# Recognition of a Triparma laevis leucine-rich repeat protein by a minibinder

The target was a leucine-rich repeat domain-containing protein from Triparma laevis.

Target sequence: MAYKIVVVDIPEGVESIGKAAFMNCVSLTTVSFPKTLTSIGARSFYQCSSLDNVDLLHTNLKQLGHQAFHFCWNLKSMTIPDSLQTLEPGVFDECPKLVPSKVGFYDSNAVVAHL

Starting minibinder sequence: MKKLKIFKNIKDYSPEQLKLLEKKLEELKKKGYNFEIDDEMVNFTIQLKKESESRKAINEILIVFYEIKQIAKKQ

Structure prediction before any mutation:
């Protein structure tokens, strides 16, 4: 039963991901984000428990919404672009595999290495 | 100049977590990371000279809250 969305490629030209857009997509492992992306809405990836890596480095992202990646239990890395202006509460809460020292969650070198 | 806003929920923090939070926030304030705090939230408003400094500031703040959450695991 149920729709199994595993890979999502968000098209270029998309500027925002809506509130709860992929909420409870428990099979989602991979999302490709467009360079045009400026906002990720509240709980957009809430409980995407199979999502393992998120690369936002090359986006124009300004805002990460409330609990956007809450309960992403398998999330091991996330790269955040320097364009970010607002980080709402709870974005990475309940992401136990995001550890600062081991997974590049805080890797400033990702930005420097690609410049 | 770049303005960076970071919001962290502290509503469910234990007294031990709040004590460590107070210490860590003083260290962040010395780095120029200004904040307002109440019983539920810490609200950072950070002015950066260069946009390229955003990830460093985000990481330094997130590391603080990660360390505080580790206290709850030790009980």
């Amino acid at each position: 039963m149920a729709y199994k969305i595993v890979v999502v490629d968000i098209p270029e030209g998309v500027e925002s991901i809506g509130k709860a857009a992929f909420m409870n997509c428990v099979s989602l492992t991979t999302v490709s984000f467009p360079k045009t992306l400026t906002s990720i809405g509240a709980r957009s990836f809430y409980q995407c428990s199979s999502l393992d890596n998120v690369d936002l480095l090359h986006t124009n992202l300004k805002q990460l919404g409330h609990q956007a990646f809450h309960f992403c239990w398998n999330l091991k890395s996330m790269t955040i672009p320097d364009s970010l202006q607002t980080l709402e509460p709870g974005v990475f809460d309940e992401c136990p595999k995001l550890v600062p020292s081991k997974v590049g969650f805080y890797d400033s070198n990702a930005v420097v290495a690609h410049l | 100049m770049k303005k960076l806003k970071i919001f962290k929920n502290i509503k469910d923090y234990s007294p031990e977590q709040l004590k460590l939070l107070e210490k860590k926030l003083e260290e962040l304030k010395k780095k120029g990371y200004n904040f307002e705090i109440d019983d539920e939230m810490v609200n950072f408003t950070i002015q950066l000279k260069k946009e390229s400094e955003s990830r460093k500031a985000i990481n330094e703040i997130l590391i603080v809250f990660y360390e505080i959450k580790q206290i709850a695991k030790k009980q």

All structures and effects on binding were predicted by computation, and none was measured.

## 1. Phe7Ile

Phe7Ile, in the binder's first strand, was predicted to bind more weakly than the starting design, which remained the baseline. Phe7 lay against target Thr86, Glu88 and Pro89, while its backbone hydrogen-bonded to that of target Leu87. Isoleucine kept the backbone bond but packed only against Pro89, covering less of the loop than the flat ring had. Farther away, binder Arg55 lost its hydrogen bond to the backbone of target Ile80, and binder Ile58 lost contact with the same residue, so the cost may not have been purely local.

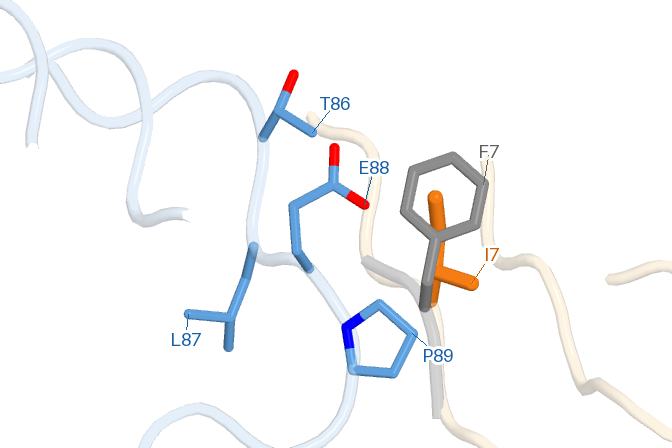
Phe7Ile beside target Thr86, Leu87, Glu88 and Pro89, with the old side chain in gray, the new one in orange and target residues in blue. Dashes in these pictures mark polar contacts in a single prediction; the text goes by what most predictions agree on, which may be fewer bonds.

## 2. Glu51Arg

Glu51Arg, in the binder's second helix, lowered the predicted affinity and was dropped. Glu51 rested against target Asp82, where a positive charge might have seemed a better match. Arginine touched target Asp82 and Ser83 but formed no salt bridge. Meanwhile, binder Arg55 lost its hydrogen bonds to target Ile80 and Asp82 and its contact with Pro81. A second arginine one helical turn away may have crowded or repelled it.

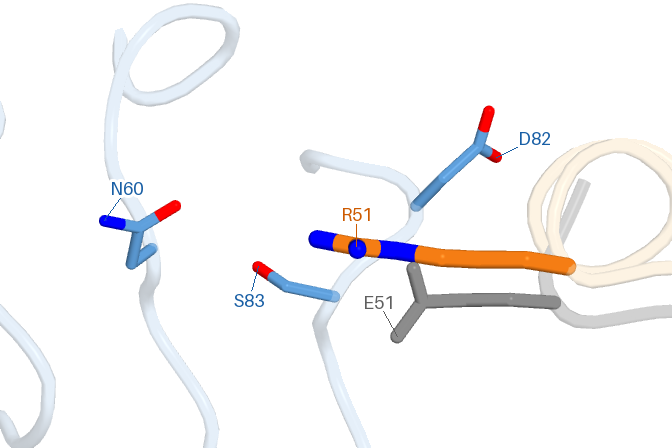
Glu51Arg with target Asn60, Asp82 and Ser83.

## 3. Ile6Val

Ile6Val, in the first strand, came out behind in the prediction and was not kept. Both side chains leaned on target Leu87, but valine is one carbon smaller and probably made a less snug hydrophobic fit. The hydrogen bond from binder Arg55 to the backbone of target Ile80 also disappeared again, although its importance was unclear.

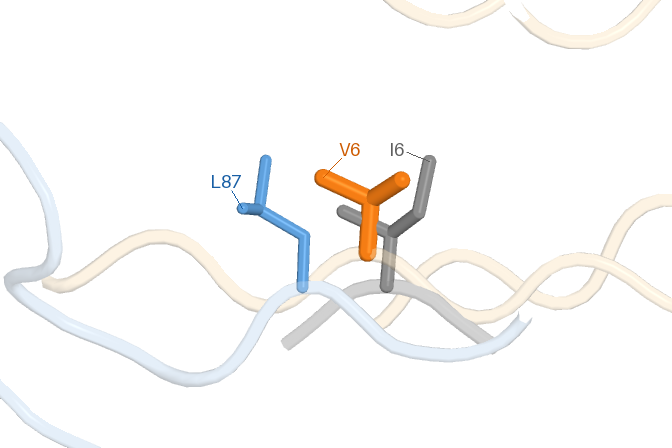
Ile6Val next to target Leu87.

## 4. Ser54Asp/Arg55Lys

Ser54Asp/Arg55Lys, in the second helix, was predicted to bind far more weakly, and the baseline stood. Binder Ser54 had hydrogen-bonded to the backbone of target Asp82, and binder Arg55 had stretched along target Ile80, Pro81 and Asp82. The variant could not be placed reliably on the target. Aspartate lacks serine's donor hydroxyl and would bring a negative charge near Asp82, while lysine lacks arginine's broad hydrogen-bonding group. Either mutation, or both, could have been responsible.

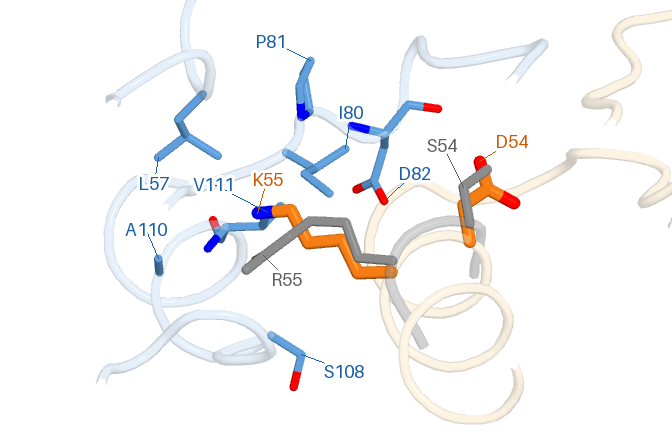
Ser54Asp/Arg55Lys laid onto the baseline's pose, with target residues including Ile80, Pro81, Asp82 and Ser108.

## 5. Ser54Trp

With Ser54Trp, predicted affinity was far lower, and the mutation was discarded. The small serine had sat close enough to target Asp82 to bond with its backbone, whereas the tryptophan variant had no dependable binding arrangement. The likeliest reading was that this part of the helix approached the target loop too closely to admit an indole ring.

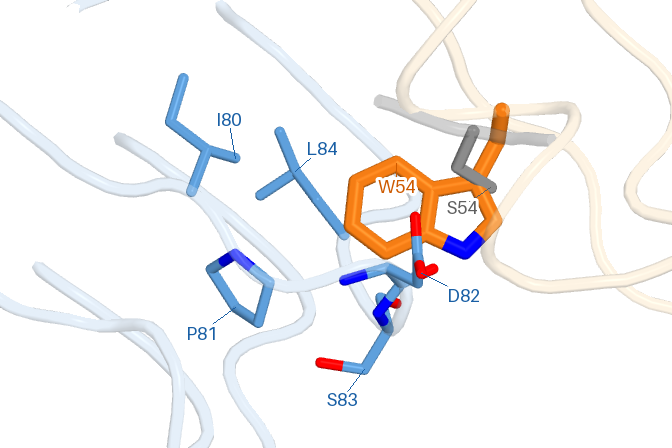
Ser54Trp laid onto the baseline's pose, beside target residues Ile80 through Leu84.

## 6. Lys2Met/Glu51Gln

Lys2Met/Glu51Gln came out far behind in the prediction, and neither mutation was retained. Lys2, in the binder's first strand, had hydrogen-bonded to the backbone of target Asp82 and Leu84 and lain against Gln85. Binder Glu51 had met the same loop at Asp82. The variant's position on the target was uncertain. Methionine cannot donate hydrogen bonds to carbonyls as lysine's amino group does, which offered a plausible cause, but its effect was not separated from that of Glu51Gln.

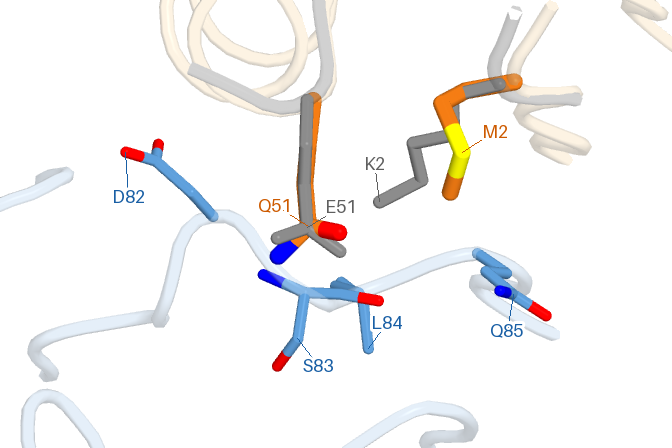
Lys2Met/Glu51Gln with target Asp82, Ser83, Leu84 and Gln85.

## 7. Glu51Leu/Ile58Val

Glu51Leu/Ile58Val, both in the second helix, was predicted to be very harmful and left the baseline unchanged. The first mutation put a hydrophobic side chain where glutamate had met target Asp82. The second shortened a side chain that had reached target Ile80 and Leu84. No trustworthy complex emerged, so there were no new contacts to show which mutation mattered more.

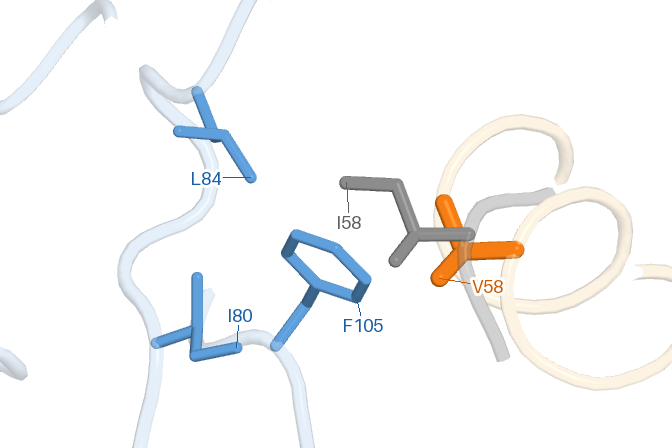
The Ile58Val mutation with target Ile80, Leu84 and Phe105.

## 8. Tyr66Leu

Tyr66Leu, farther along the second helix, gave a far lower predicted affinity and was rejected. Tyrosine had covered target Val99 and Pro100, and with leucine the binder no longer had a well-defined placement. Aromatic faces often stack well against proline rings, so the result suggested that this patch called for a flat ring and that hydrophobicity alone was insufficient.

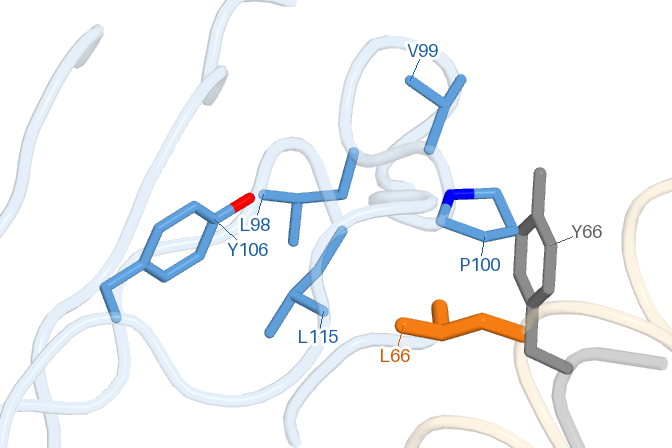
Tyr66Leu with target Leu98, Val99, Pro100, Tyr106 and Leu115.

## 9. Ser54Thr

Ser54Thr was predicted to bind more tightly and became the new baseline. Like serine, threonine touched target Asp82 and hydrogen-bonded to its backbone. No new contact explained the gain, although the added methyl group may have filled a little space or steadied the hydroxyl without tryptophan's bulk. Binder Arg55 lost its bond to the backbone of target Ile80 here too, so that loss alone was unlikely to explain the earlier setbacks.

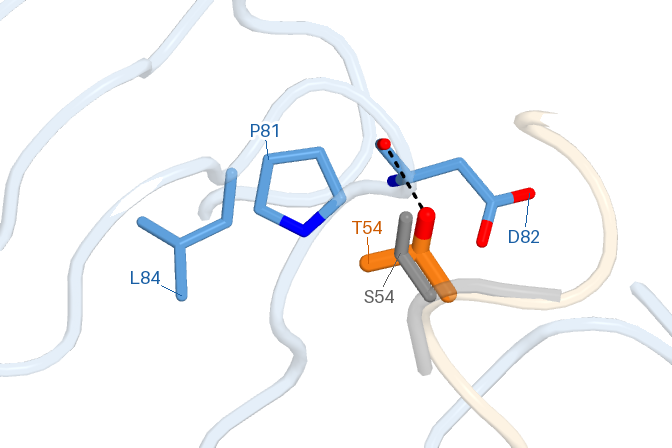
Ser54Thr beside target Pro81, Asp82 and Leu84.

## 10. Phe7Ile

Phe7Ile, now made alongside Thr54, was predicted to be harmless, but it brought no gain and was not adopted. As before, isoleucine preserved the backbone bond to target Leu87 and the contact with Pro89 while giving up Thr86 and Glu88. This time binder Ile58 picked up a contact with target Phe105, which may have compensated. The same local change thus had different predicted consequences in two nearly identical binders.

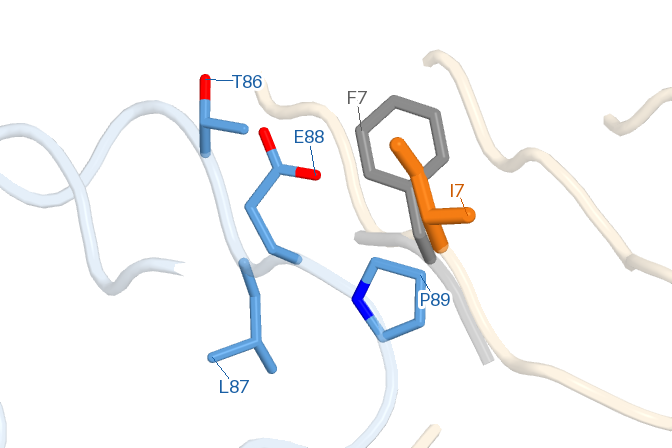
Phe7Ile with target residues Thr86 through Pro89.

## 11. Phe7His/Ile58Val

Phe7His/Ile58Val came out ahead in the prediction, and both mutations joined Thr54 in the baseline. Histidine kept the backbone bond to target Leu87 and the packing against Glu88 and Pro89, though not Thr86. At binder position 58, isoleucine had rested on target Leu84, which valine only grazed. A polar ring may have suited the acidic Glu88 better than a phenyl ring did. However, the contacts offered no clear explanation, and neither mutation could be credited separately.

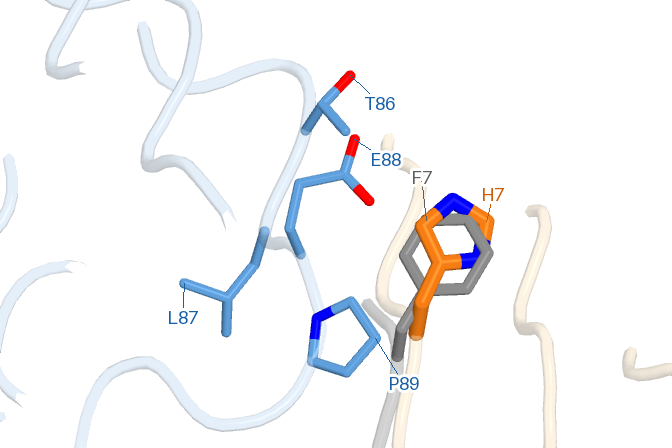
The Phe7His mutation with target Thr86, Leu87, Glu88 and Pro89.

## 12. Phe35Tyr

Phe35Tyr, in the binder's second strand, left predicted affinity about the same and was not carried forward. Neither ring made a persistent contact with the target, so the added hydroxyl presumably had no partner across the interface.

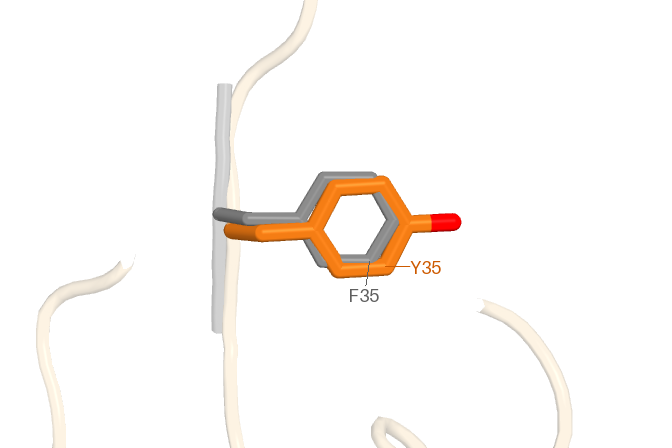
Phe35Tyr, with no target residue near enough to be drawn.

## 13. Tyr66His

Tyr66His came out roughly level in the prediction, and the baseline kept tyrosine. The smaller ring lost contact with target Val99 but still lay against Pro100. Set beside the large penalty for leucine, albeit on an earlier baseline, this suggested that an aromatic face on the proline mattered more than tyrosine's full reach.

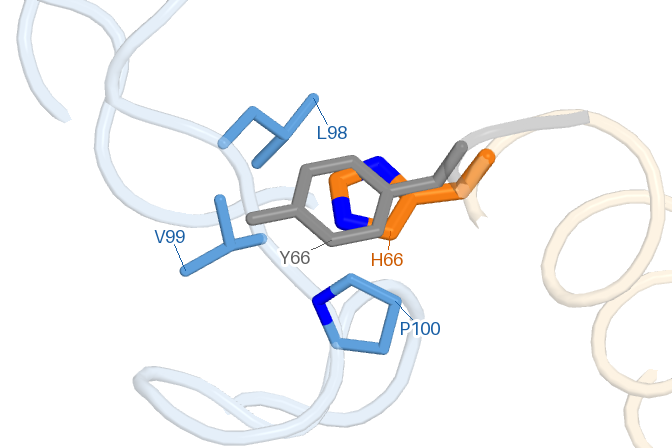
Tyr66His beside target Leu98, Val99 and Pro100.

## 14. His7Ile/Phe65Tyr

His7Ile/Phe65Tyr was predicted to bind more weakly and was set aside. Isoleucine retained the backbone bond to target Leu87 and the packing against Pro89, but lost histidine's contact with Glu88. Binder position 65, in the second helix, had no lasting contact with the target in either form. The visible loss was therefore at position 7, although an indirect effect of Phe65Tyr could not be excluded.

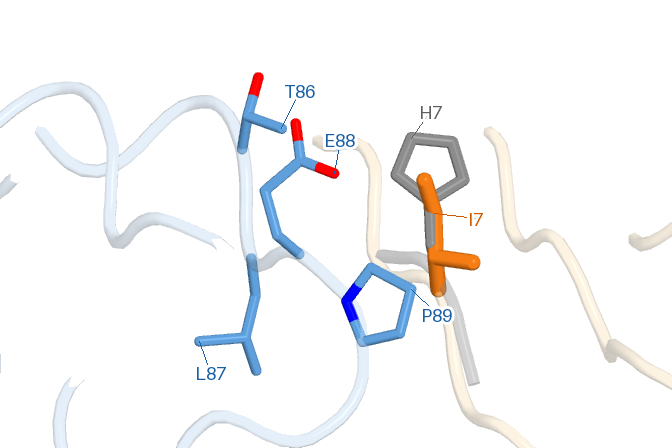
The His7Ile mutation with target residues Thr86 through Pro89.

## 15. Glu51Tyr/Glu60Leu

Predicted affinity was lower for Glu51Tyr/Glu60Leu, so the baseline kept both glutamates in its second helix. Tyrosine touched target Asp82 as Glu51 had, and binder position 60 made no consistent target contact before or after. Binder Arg55, however, lost its packing against target Pro81, as it had with Glu51Arg. A large residue at position 51 may have disturbed this neighbor, though Glu60Leu could also have contributed.

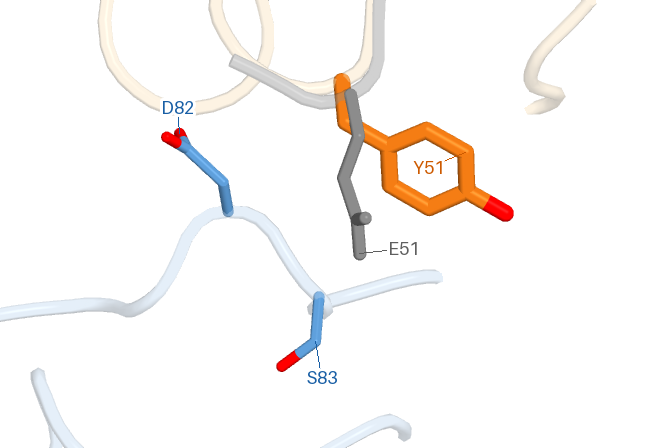
The Glu51Tyr mutation next to target Asp82 and Ser83.

## 16. Ile6Val/Ser52Pro

Ile6Val/Ser52Pro fell far behind the baseline in the prediction and was discarded. Binder Ile6 had leaned on target Leu87, while binder Ser52 had only brushed target Asp82. The variant could not be positioned with any certainty. Ile6Val alone had carried a smaller penalty on the starting design, which suggested that proline added to the damage. Lacking a backbone amide hydrogen, it may have distorted the second helix near binder Thr54 and Arg55.

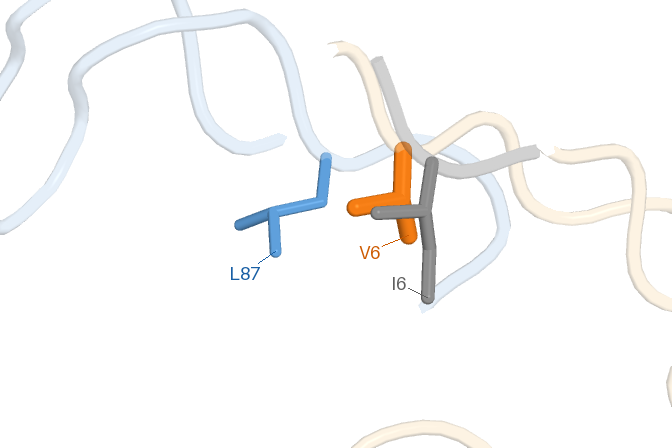
The Ile6Val mutation beside target Leu87, with the variant laid onto the baseline's pose.

## 17. Arg55Tyr

Arg55Tyr was predicted to be harmful and was not adopted. In this baseline, binder Arg55 lay against target Leu57, Ile80, Pro81 and Asp82. It held Asp82 through both a salt bridge and a hydrogen bond from its own backbone, and it also hydrogen-bonded to target Asn109 and the backbone of Ser108. Tyrosine packed against target Ile80, Gly104 and Phe105 but made none of those polar interactions. The new packing apparently could not make up for arginine's charge and hydrogen bonds.

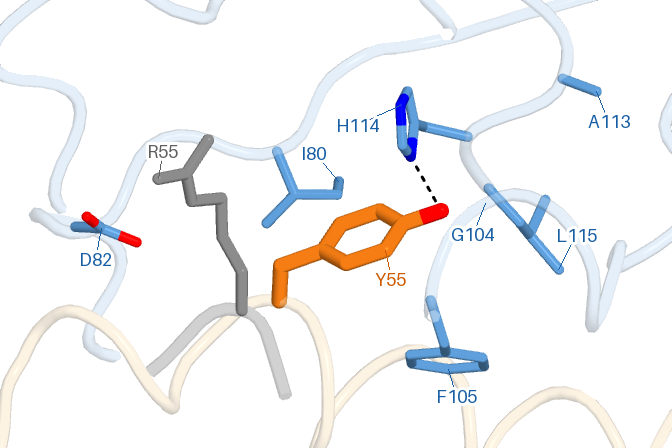
Arg55Tyr with target residues including Ile80, Asp82, Gly104 and Phe105.

## The final design and what the target favored

The best design carried Phe7His/Ser54Thr/Ile58Val. It was predicted to bind far more tightly than the starting design, and its interface was modelled with confidence.

Final sequence: MKKLKIHKNIKDYSPEQLKLLEKKLEELKKKGYNFEIDDEMVNFTIQLKKESETRKAVNEILIVFYEIKQIAKKQ

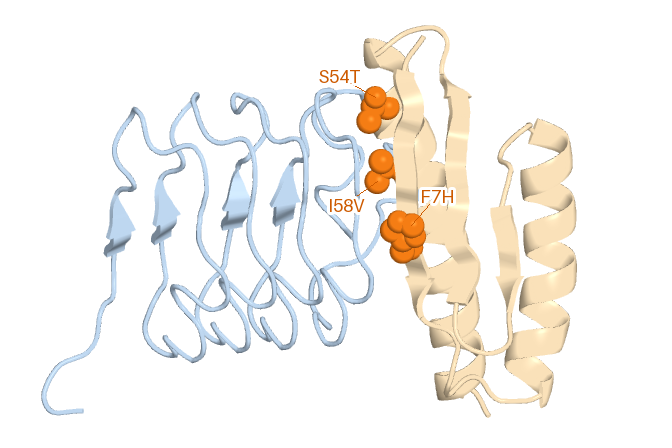
The whole final complex, with the target in pale blue, the binder in pale orange and the Phe7His/Ser54Thr/Ile58Val side chains as orange spheres.

The predictions favored a binder that met the target's loops with both a strand and a helix. In the strand, the backbones of binder Lys5 and His7 paired with the target's Gln85 to Leu87 segment, and binder Lys2 donated hydrogen bonds to the backbone of target Asp82 and Leu84. Isoleucine was preferred to valine at position 6, against target Leu87. At position 7, a ring reaching target Glu88 and Pro89 was the safer choice, although isoleucine was tolerated in one setting.

In the helix, the predictions favored a small hydroxyl-bearing residue at position 54, preferably threonine, and arginine at 55 to engage target Asp82 and its surroundings. Binder Leu62 and Ile63, which were never varied, supplied hydrophobic packing against target Leu87, Phe92, Pro100 and Phe105. Position 66 appeared to need an aromatic ring against target Pro100, with either tyrosine or histidine serving.

The predictions disfavored great bulk at binder position 54, tyrosine at 55, leucine at 66 and arginine at 51, where every variant that replaced glutamate fell behind. Methionine at 2, proline at 52, aspartate at 54 and lysine at 55 also looked worth avoiding, although each was seen only alongside another mutation.